Nanobody edits against a heavy metal transporter

The target was a heavy metal transporter from Pseudomonadota, possibly a single domain of it: MTTFNVNDMTCGHCQKVISQAFATQLPQAVVTIDLAKHQVTVEGVTAEQAQEVIKEEGYTPELAV

The starting binder was a 120-residue nanobody, numbered sequentially along its chain: QVQLQESGGGLVQAGGSLRLSCAASGSISSRKTAGWYRQAPGKQRELVAAIYSSGRIIYANSVKGRFTISRDNAANTVYLQMNSLKPEDTAVYYCNVRERLSKGIADDYWGQGTQVTVSS

Structure prediction before any mutation:
């Protein structure tokens, strides 16, 4: 389980884009998005795979502590 | 606009190899993401392999160690080398090129697909 801070994910469209990207690219991933906290939590894939999916949509993921 | 044409598909026995090619009519720079997807009858389309704009390569777990994606920017072509083929690899394979326009917005370009059939 890996949590990213995605501070440039600020709206419902951003959430949809990121959710859809995981559904297309890493369908085995379990994704939870907290728009209010600007966080994406991903299970079932590596942190590297998840980070690249988020980056590919144009967002800036940072690993949360 | 980018037009993509896949080739190299066909019928092959289990354990065999095929090399798919995806020729682009426009520029495929190393800064665009290129990938291969597949769809078997009655299943959702799934990612097989991608070369991301960062240069990072991702493979589906089911093909890791058997398939290799590569790119020849001079030839505007993306390849998928498929080794140790299994009947479950049977699907239509689609080439995809993705161009990021802005945050959360990208153009996706798709080929028409090439059939790969692996018999036992």
């Amino acid at each position: 389980m890996t949590t990213f801070n995605v501070n440039d994910m600020t709206c419902g469209h951003c959430q949809k884009v990121i959710s859809q990207a995981f559904a297309t690219q890493l369908p085995q991933a379990v994704v939870t998005i907290d728009l209010a906290k600007h966080q994406v939590t991903v299970e079932g894939v590596t942190a590297e795979q998840a980070q690249e999916v988020i980056k590919e949509e144009g967002y800036t993921p940072e690993l949360a502590v | 606009q980018v037009q993509l044409q896949e080739s190299g598909g066909g019928l092959v026995q289990a354990g065999g190899s095929l090399r798919l090619s995806c020729a682009a009519s426009g520029s495929i720079s190393s800064r665009k993401t290129a990938g291969w997807y597949r769809q078997a009858p009655g299943k959702q389309r799934e990612l097989v392999a991608a070369i991301y704009s960062s240069g990072r390569i991702i493979y589906a777990n089911s093909v890791k160690g058997r398939f290799t994606i590569s790119r020849d920017n001079a030839a505007n072509t993306v390849y998928l080398q498929m080794n140790s083929l299994k009947p479950e690899d049977t699907a239509v394979y689609y080439c995809n090129v993705r161009e990021r326009l802005s945050k959360g917005i990208a153009d996706d370009y798709w080929g028409q697909g090439t059939q790969v059939t692996v018999s036992s």

The site spanned the target's helical residues from His13 to Gln25 and from Glu48 to Glu57, with adjoining loops. Every structure and outcome here was computed, and none rests on a binding measurement. The starting design, the first incumbent, could not be placed reliably on the target.

The first mutant put glycine in place of Ser54 in CDR2 and asparagine in place of Arg100 in CDR3, neither of which had defined contacts. The pair was predicted to be deleterious. The pose stayed uncertain, leaving no structural explanation.

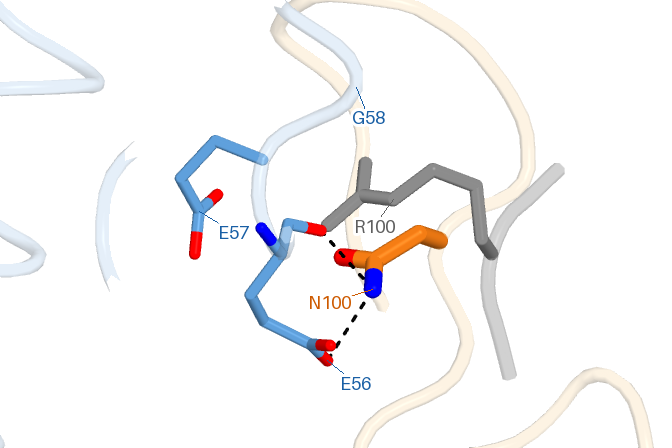
Asparagine in place of Arg100 near target Glu56, Glu57 and Gly58, with the old side chain gray, the new orange and the target blue. These views use one predicted model apiece and draw its polar contacts as dashes; the text goes by what most predictions agree on, which may be fewer bonds.

Glutamate in place of Gly104, a CDR3 residue with no known partner, was predicted to be neutral. The binder remained unsettled, and the edit was dropped.

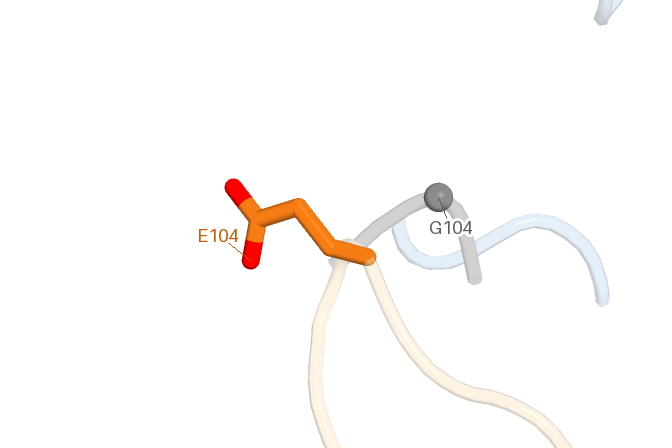
Glutamate in place of Gly104, the old binder overlaid on the new pose, with no target residue close enough to draw.

Glutamine in place of Arg98 came with isoleucine in place of Arg100, both without established contacts. The prediction was deleterious. No reliable pose emerged, though removing two positive charges may have suited this acidic site poorly.

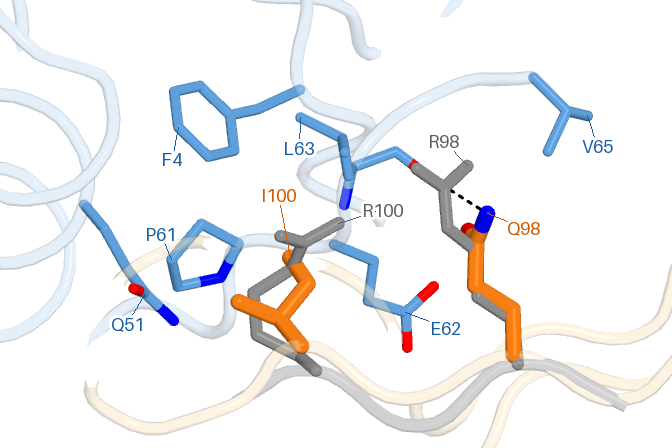
The Arg98 to glutamine and Arg100 to isoleucine edits, overlaid on the new pose near target Phe4, Gln51 and Glu62.

Lysine in place of Tyr52 in CDR2 and serine in place of Gly104 also changed residues without defined partners. Together they were predicted to be deleterious, and the still uncertain pose did not show why.

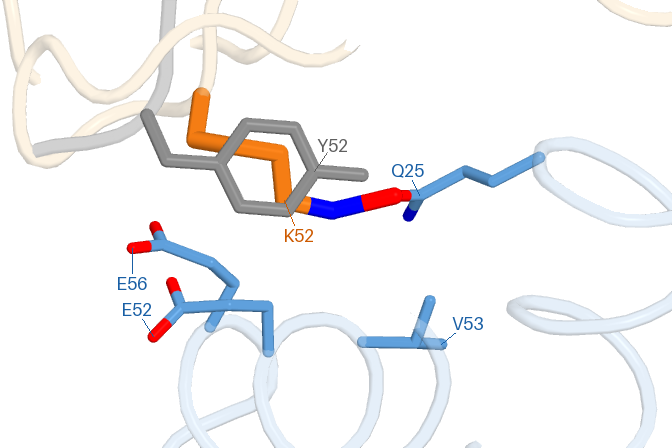
Lysine in place of Tyr52, with target Gln25, Glu52, Val53 and Glu56.

The next mutant had phenylalanine in place of Tyr52 and lysine in place of Arg100, again starting from no dependable contacts. It was predicted to be beneficial and became the incumbent, now with a well-defined pose. Phe52 lay against target Glu52, Val53 and Glu56, while Lys100 touched target Glu57 and hydrogen-bonded to its backbone. A nonpolar ring plausibly suited that helix face, but the edits' contributions could not be separated.

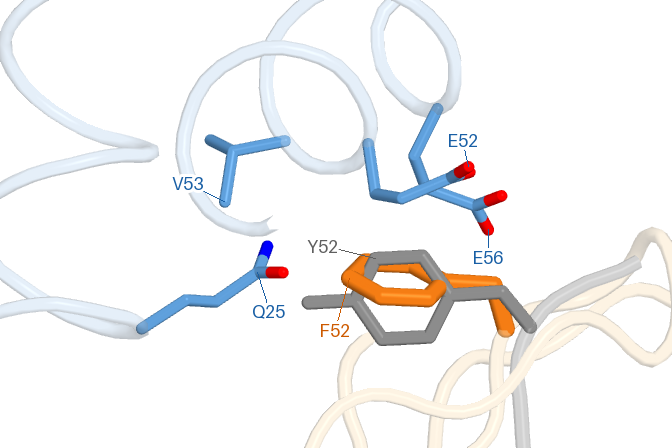
Phenylalanine in place of Tyr52, with target Glu52, Val53 and Glu56.

Glutamine in place of Arg56 in CDR2 accompanied glycine in place of Arg98. Arg56 had formed a salt bridge with target Glu52; Arg98 had formed one with target Glu57 and rested on Ala21 and Gln25. The predicted effect was strongly deleterious. The pose dissolved, perhaps because both charge pairs went at once.

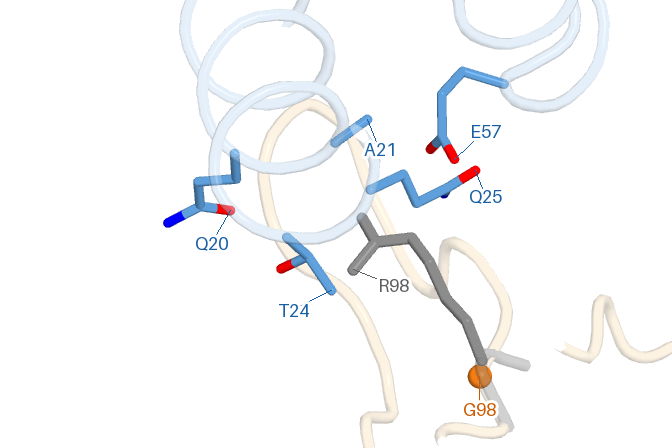
Glycine in place of Arg98, overlaid on the earlier pose beside target Ala21, Gln25 and Glu57.

Phenylalanine in place of Arg56 replaced a residue that paired with target Glu52 but also sat near the like-charged target Lys55. This was predicted to be neutral and was not kept. The binder shifted, and the ring met target Glu48, Gln49 and Glu52. That salt bridge seemed dispensable, which cast more suspicion on the earlier loss of Arg98.

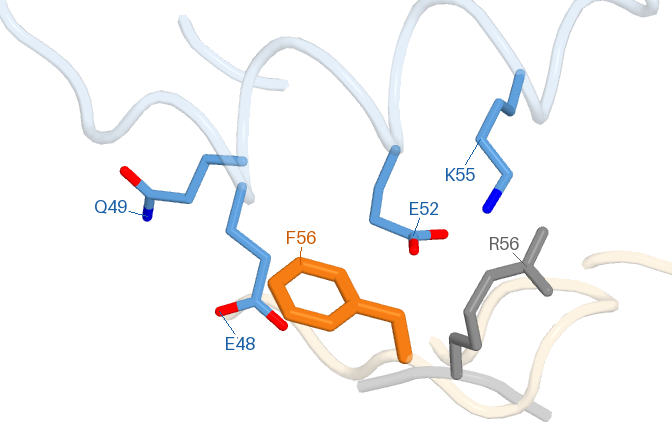
Phenylalanine in place of Arg56, with target Glu48, Gln49, Glu52 and Lys55.

Asparagine in place of Phe52 and glutamate in place of Lys100 changed the ring lying over target Val53 and the side chain holding target Glu57. The mutant was predicted to be strongly deleterious and had no reliable pose. Lost nonpolar surface, repulsion from Glu57, or both could have been responsible.

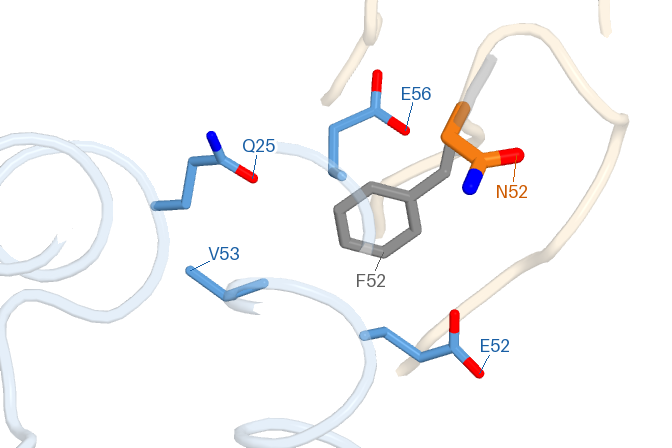
Asparagine in place of Phe52, overlaid on the earlier pose beside target Glu52, Val53 and Glu56.

Glutamate in place of Gly104 was tried again, now that the glycine's backbone hydrogen-bonded to target His13. It was predicted to be beneficial and was carried forward. Glu104 leaned on His13, Arg98 reached the backbone of target Val17, and Lys100 gained a salt bridge with target Glu57, although binder Tyr37 lost a hydrogen bond. The edit apparently needed a settled pose to matter.

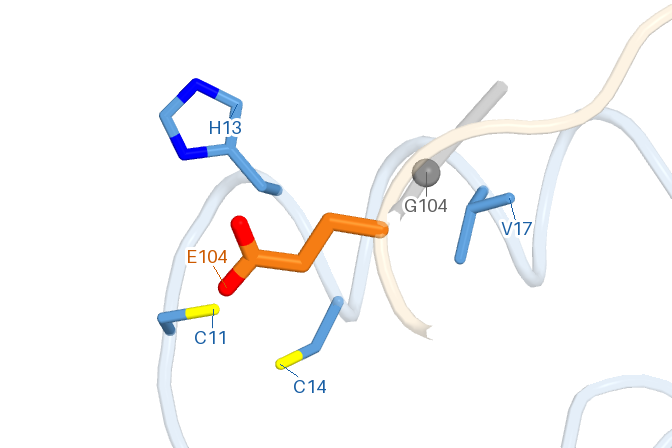
Glutamate in place of Gly104, with target Cys11, His13, Cys14 and Val17.

Serine in place of Thr33 in CDR1 came with lysine in place of Arg56. The threonine had hydrogen-bonded to target Glu56, and the arginine had paired with target Glu52. Predicted to be beneficial, this mutant became the incumbent. Ser33 still touched Glu56 but bonded to target Gln25, while Lys56 touched Glu52 without a salt bridge. The contacts did not clearly explain the gain.

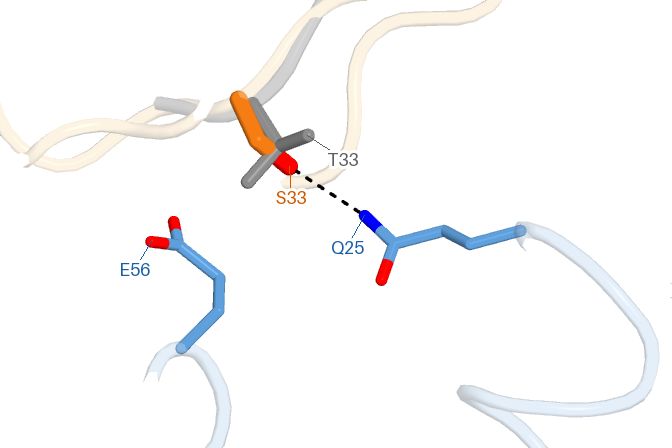
Serine in place of Thr33, with target Gln25 and Glu56.

Valine in place of Ile58 in CDR2 was combined with tyrosine in place of Ile105 in CDR3. The isoleucines had rested on target Gln49 and grazed target Val17, respectively. A deleterious effect was predicted. Val58 touched target Glu48 and Gln49, Tyr105 found no lasting partner, and Ser33 lost its contacts. Neither edit could be singled out.

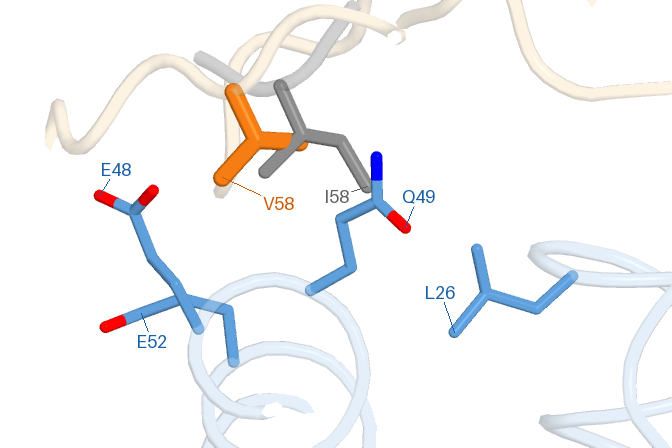
Valine in place of Ile58, with target Glu48, Gln49 and Glu52.

Alanine in place of Asp108 in CDR3 removed a hydrogen bond to target Thr24. The edit was predicted to be neutral and was set aside. Ala108 only brushed Thr24 and Ser33 lost its contacts, but the binder's framework Leu47 gained a backbone hydrogen bond to target Gln28 and contact with Gln49, perhaps an even trade.

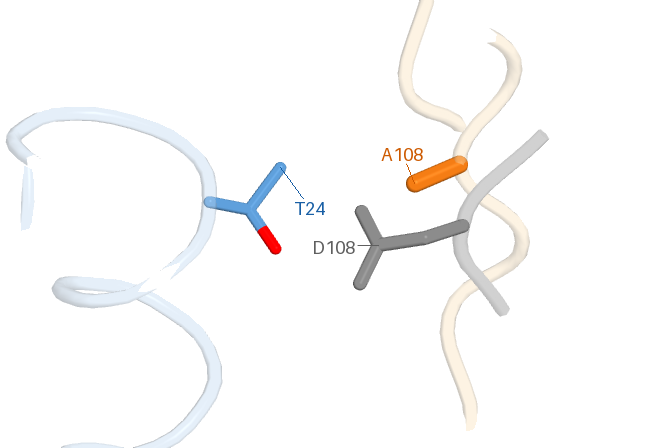
Alanine in place of Asp108, with target Thr24.

Tryptophan in place of Ile58 enlarged the side chain resting on target Gln49. The prediction was strongly deleterious. Trp58 reached target Leu26, Gln49, Glu52 and Val53, yet Phe52 lost target Val53, Arg98 lost target Gln25, and binder Tyr59 lost its backbone hydrogen bond to Gln49. The bulky ring probably displaced more useful contacts than it made.

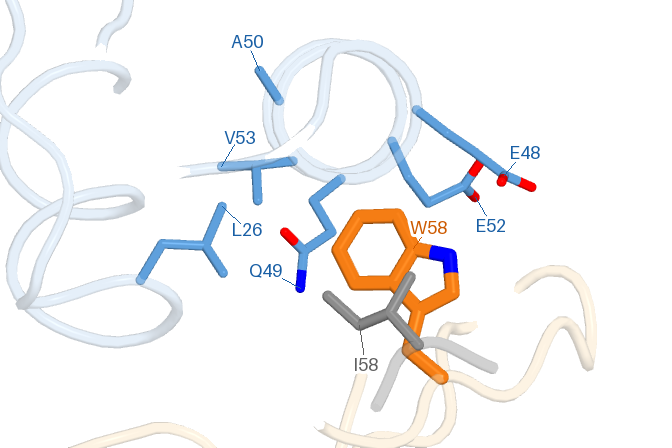
Tryptophan in place of Ile58, with target Leu26, Gln49, Glu52 and Val53.

Lysine in place of Ser53 in CDR2 was paired with methionine in place of Glu104. The serine had hydrogen-bonded to target Glu56, and the glutamate had touched target His13. This combination was predicted to be deleterious. Lys53 still bonded to Glu56 and Met104 spread over target Cys11, His13 and Cys14, but Phe52 again lost target Val53, possibly the more important contact.

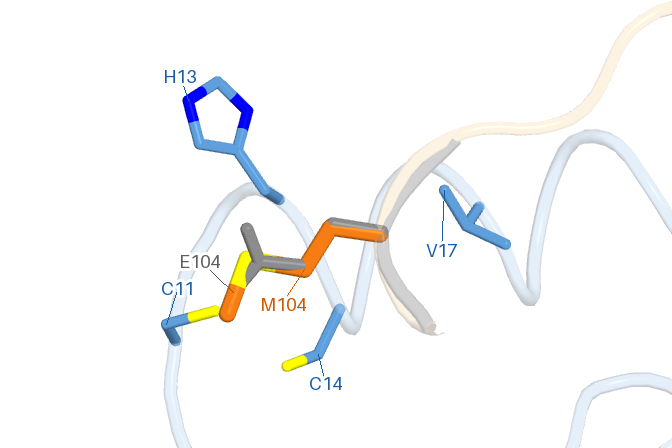
Methionine in place of Glu104, with target Cys11, His13 and Cys14.

Arginine in place of Lys56, which touched target Glu52, came with glutamate in place of Arg98, which engaged target Val17, Ala21, Gln25 and Glu57. The two were predicted to be strongly deleterious, and no dependable pose remained. Since earlier incumbents had tolerated Arg56, the likelier cause was the charge reversal facing Glu57.

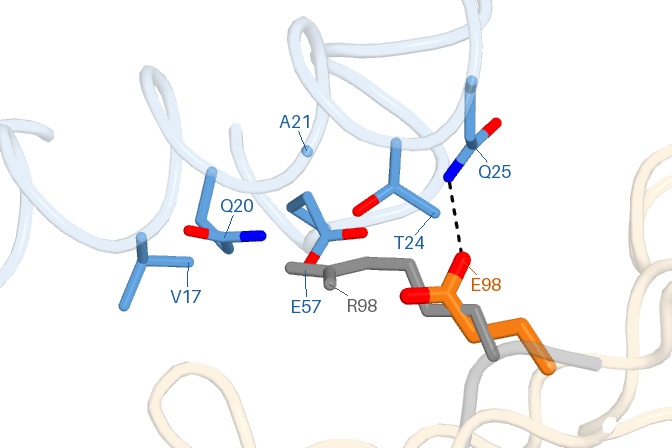
Glutamate in place of Arg98, with target Val17, Ala21, Gln25 and Glu57.

Valine in place of Ile58 and alanine in place of Asp108 were then combined, changing the residues on target Gln49 and Thr24. The pair was predicted to be beneficial and gave a new incumbent. Val58 touched target Glu48 and Gln49, Lys56 reached Glu48, and framework Glu46 and Leu47 engaged target Gln28, while Ala108 barely met Thr24 and Ser33 lost its contacts. Alanine alone had been neutral, so the smaller valine may have helped the framework settle closer.

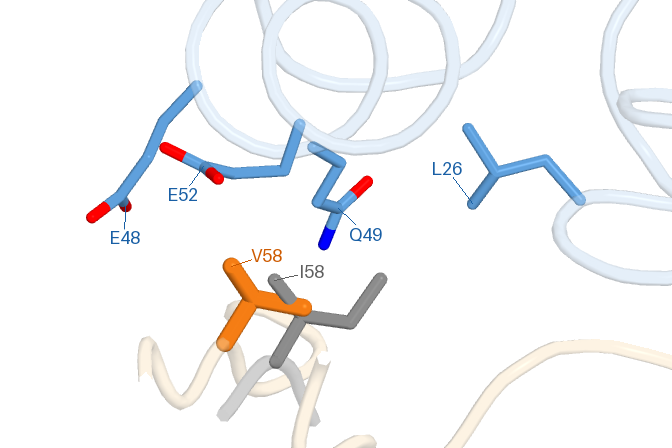
Valine in place of Ile58, with target Leu26, Glu48 and Gln49.

Tyrosine in place of Ile105, by then without a persistent partner, was predicted to be neutral and was not adopted. The tyrosine found no partner either, suggesting that this position lay outside the interface.

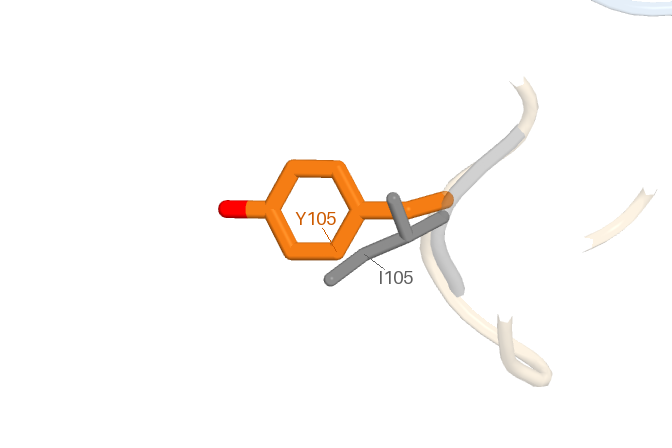
Tyrosine in place of Ile105, with no target residue close enough to draw.

Histidine in place of Val58 changed the contact with target Glu48 and Gln49. Its effect was predicted to be strongly deleterious, and the pose became uncertain. As with tryptophan, a ring seemed to fit this spot badly.

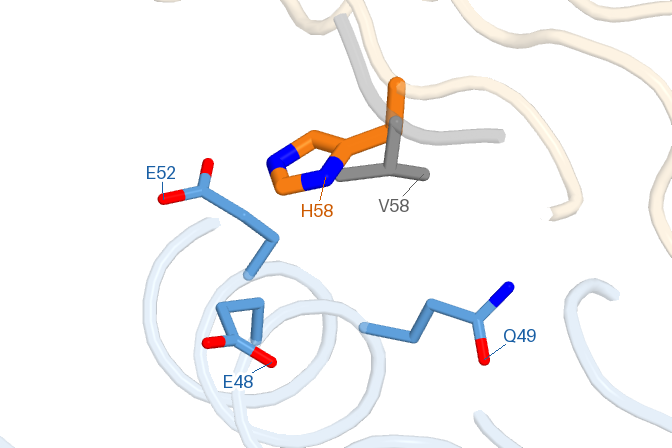
Histidine in place of Val58, with target Glu48, Gln49 and Glu52.

Glycine in place of Lys103 in CDR3 removed a side chain lying against target Tyr59. It was predicted to be deleterious. Gly103 made a backbone hydrogen bond to target His13, and Ile105 reached target Val17 and Gln20, but these apparently did not make up for the lost packing or a more flexible loop.

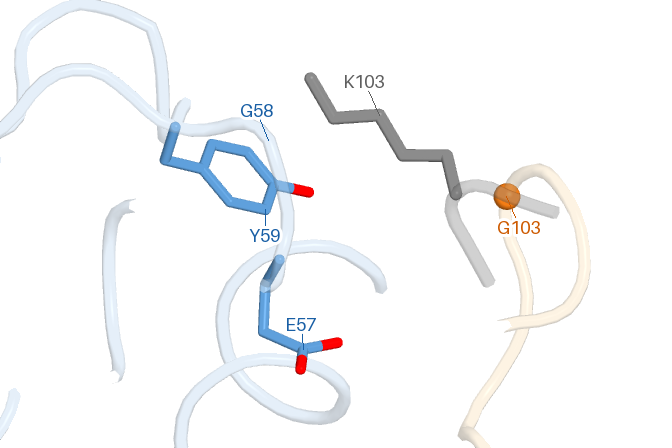
Glycine in place of Lys103, with target Glu57, Gly58 and Tyr59.

The best design carried Ser33, Phe52, Lys56, Val58, Lys100, Glu104 and Ala108, and was predicted to be far better than the start, with a confidently modelled interface: QVQLQESGGGLVQAGGSLRLSCAASGSISSRKSAGWYRQAPGKQRELVAAIFSSGKIVYANSVKGRFTISRDNAANTVYLQMNSLKPEDTAVYYCNVREKLSKEIADAYWGQGTQVTVSS

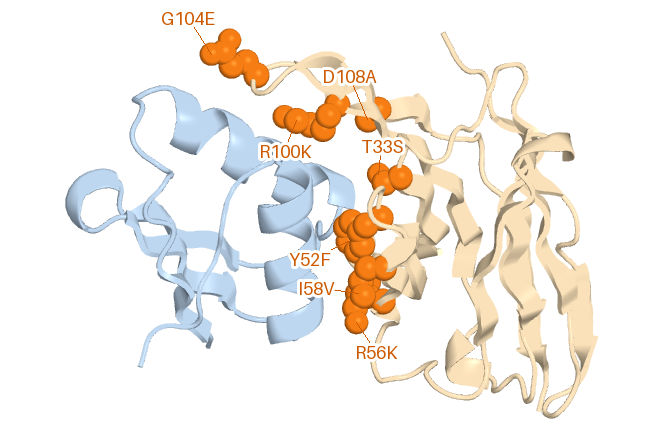
The final complex, target pale blue and binder pale orange, with side chains changed from the start as orange spheres.

Overall, the predictions favored positive side chains at binder positions 98 and 100, both paired with target Glu57, and phenylalanine at 52 over target Val53, although these were only tested in double edits. They favored a compact aliphatic residue at 58 against target Gln49, lysine at 103 on target Tyr59 and glutamate at 104 beside target His13. Binder Ser53 held target Glu56, and framework Tyr37 and residues 44 to 47 covered the target from Gln25 to Gln28. Position 56 ended as a lysine paired with target Glu48 but, like 105, appeared tolerant. The predictions disfavored acidic residues facing target Glu57, rings at binder position 58, glycine at 103, and added contacts that drew Phe52 off target Val53.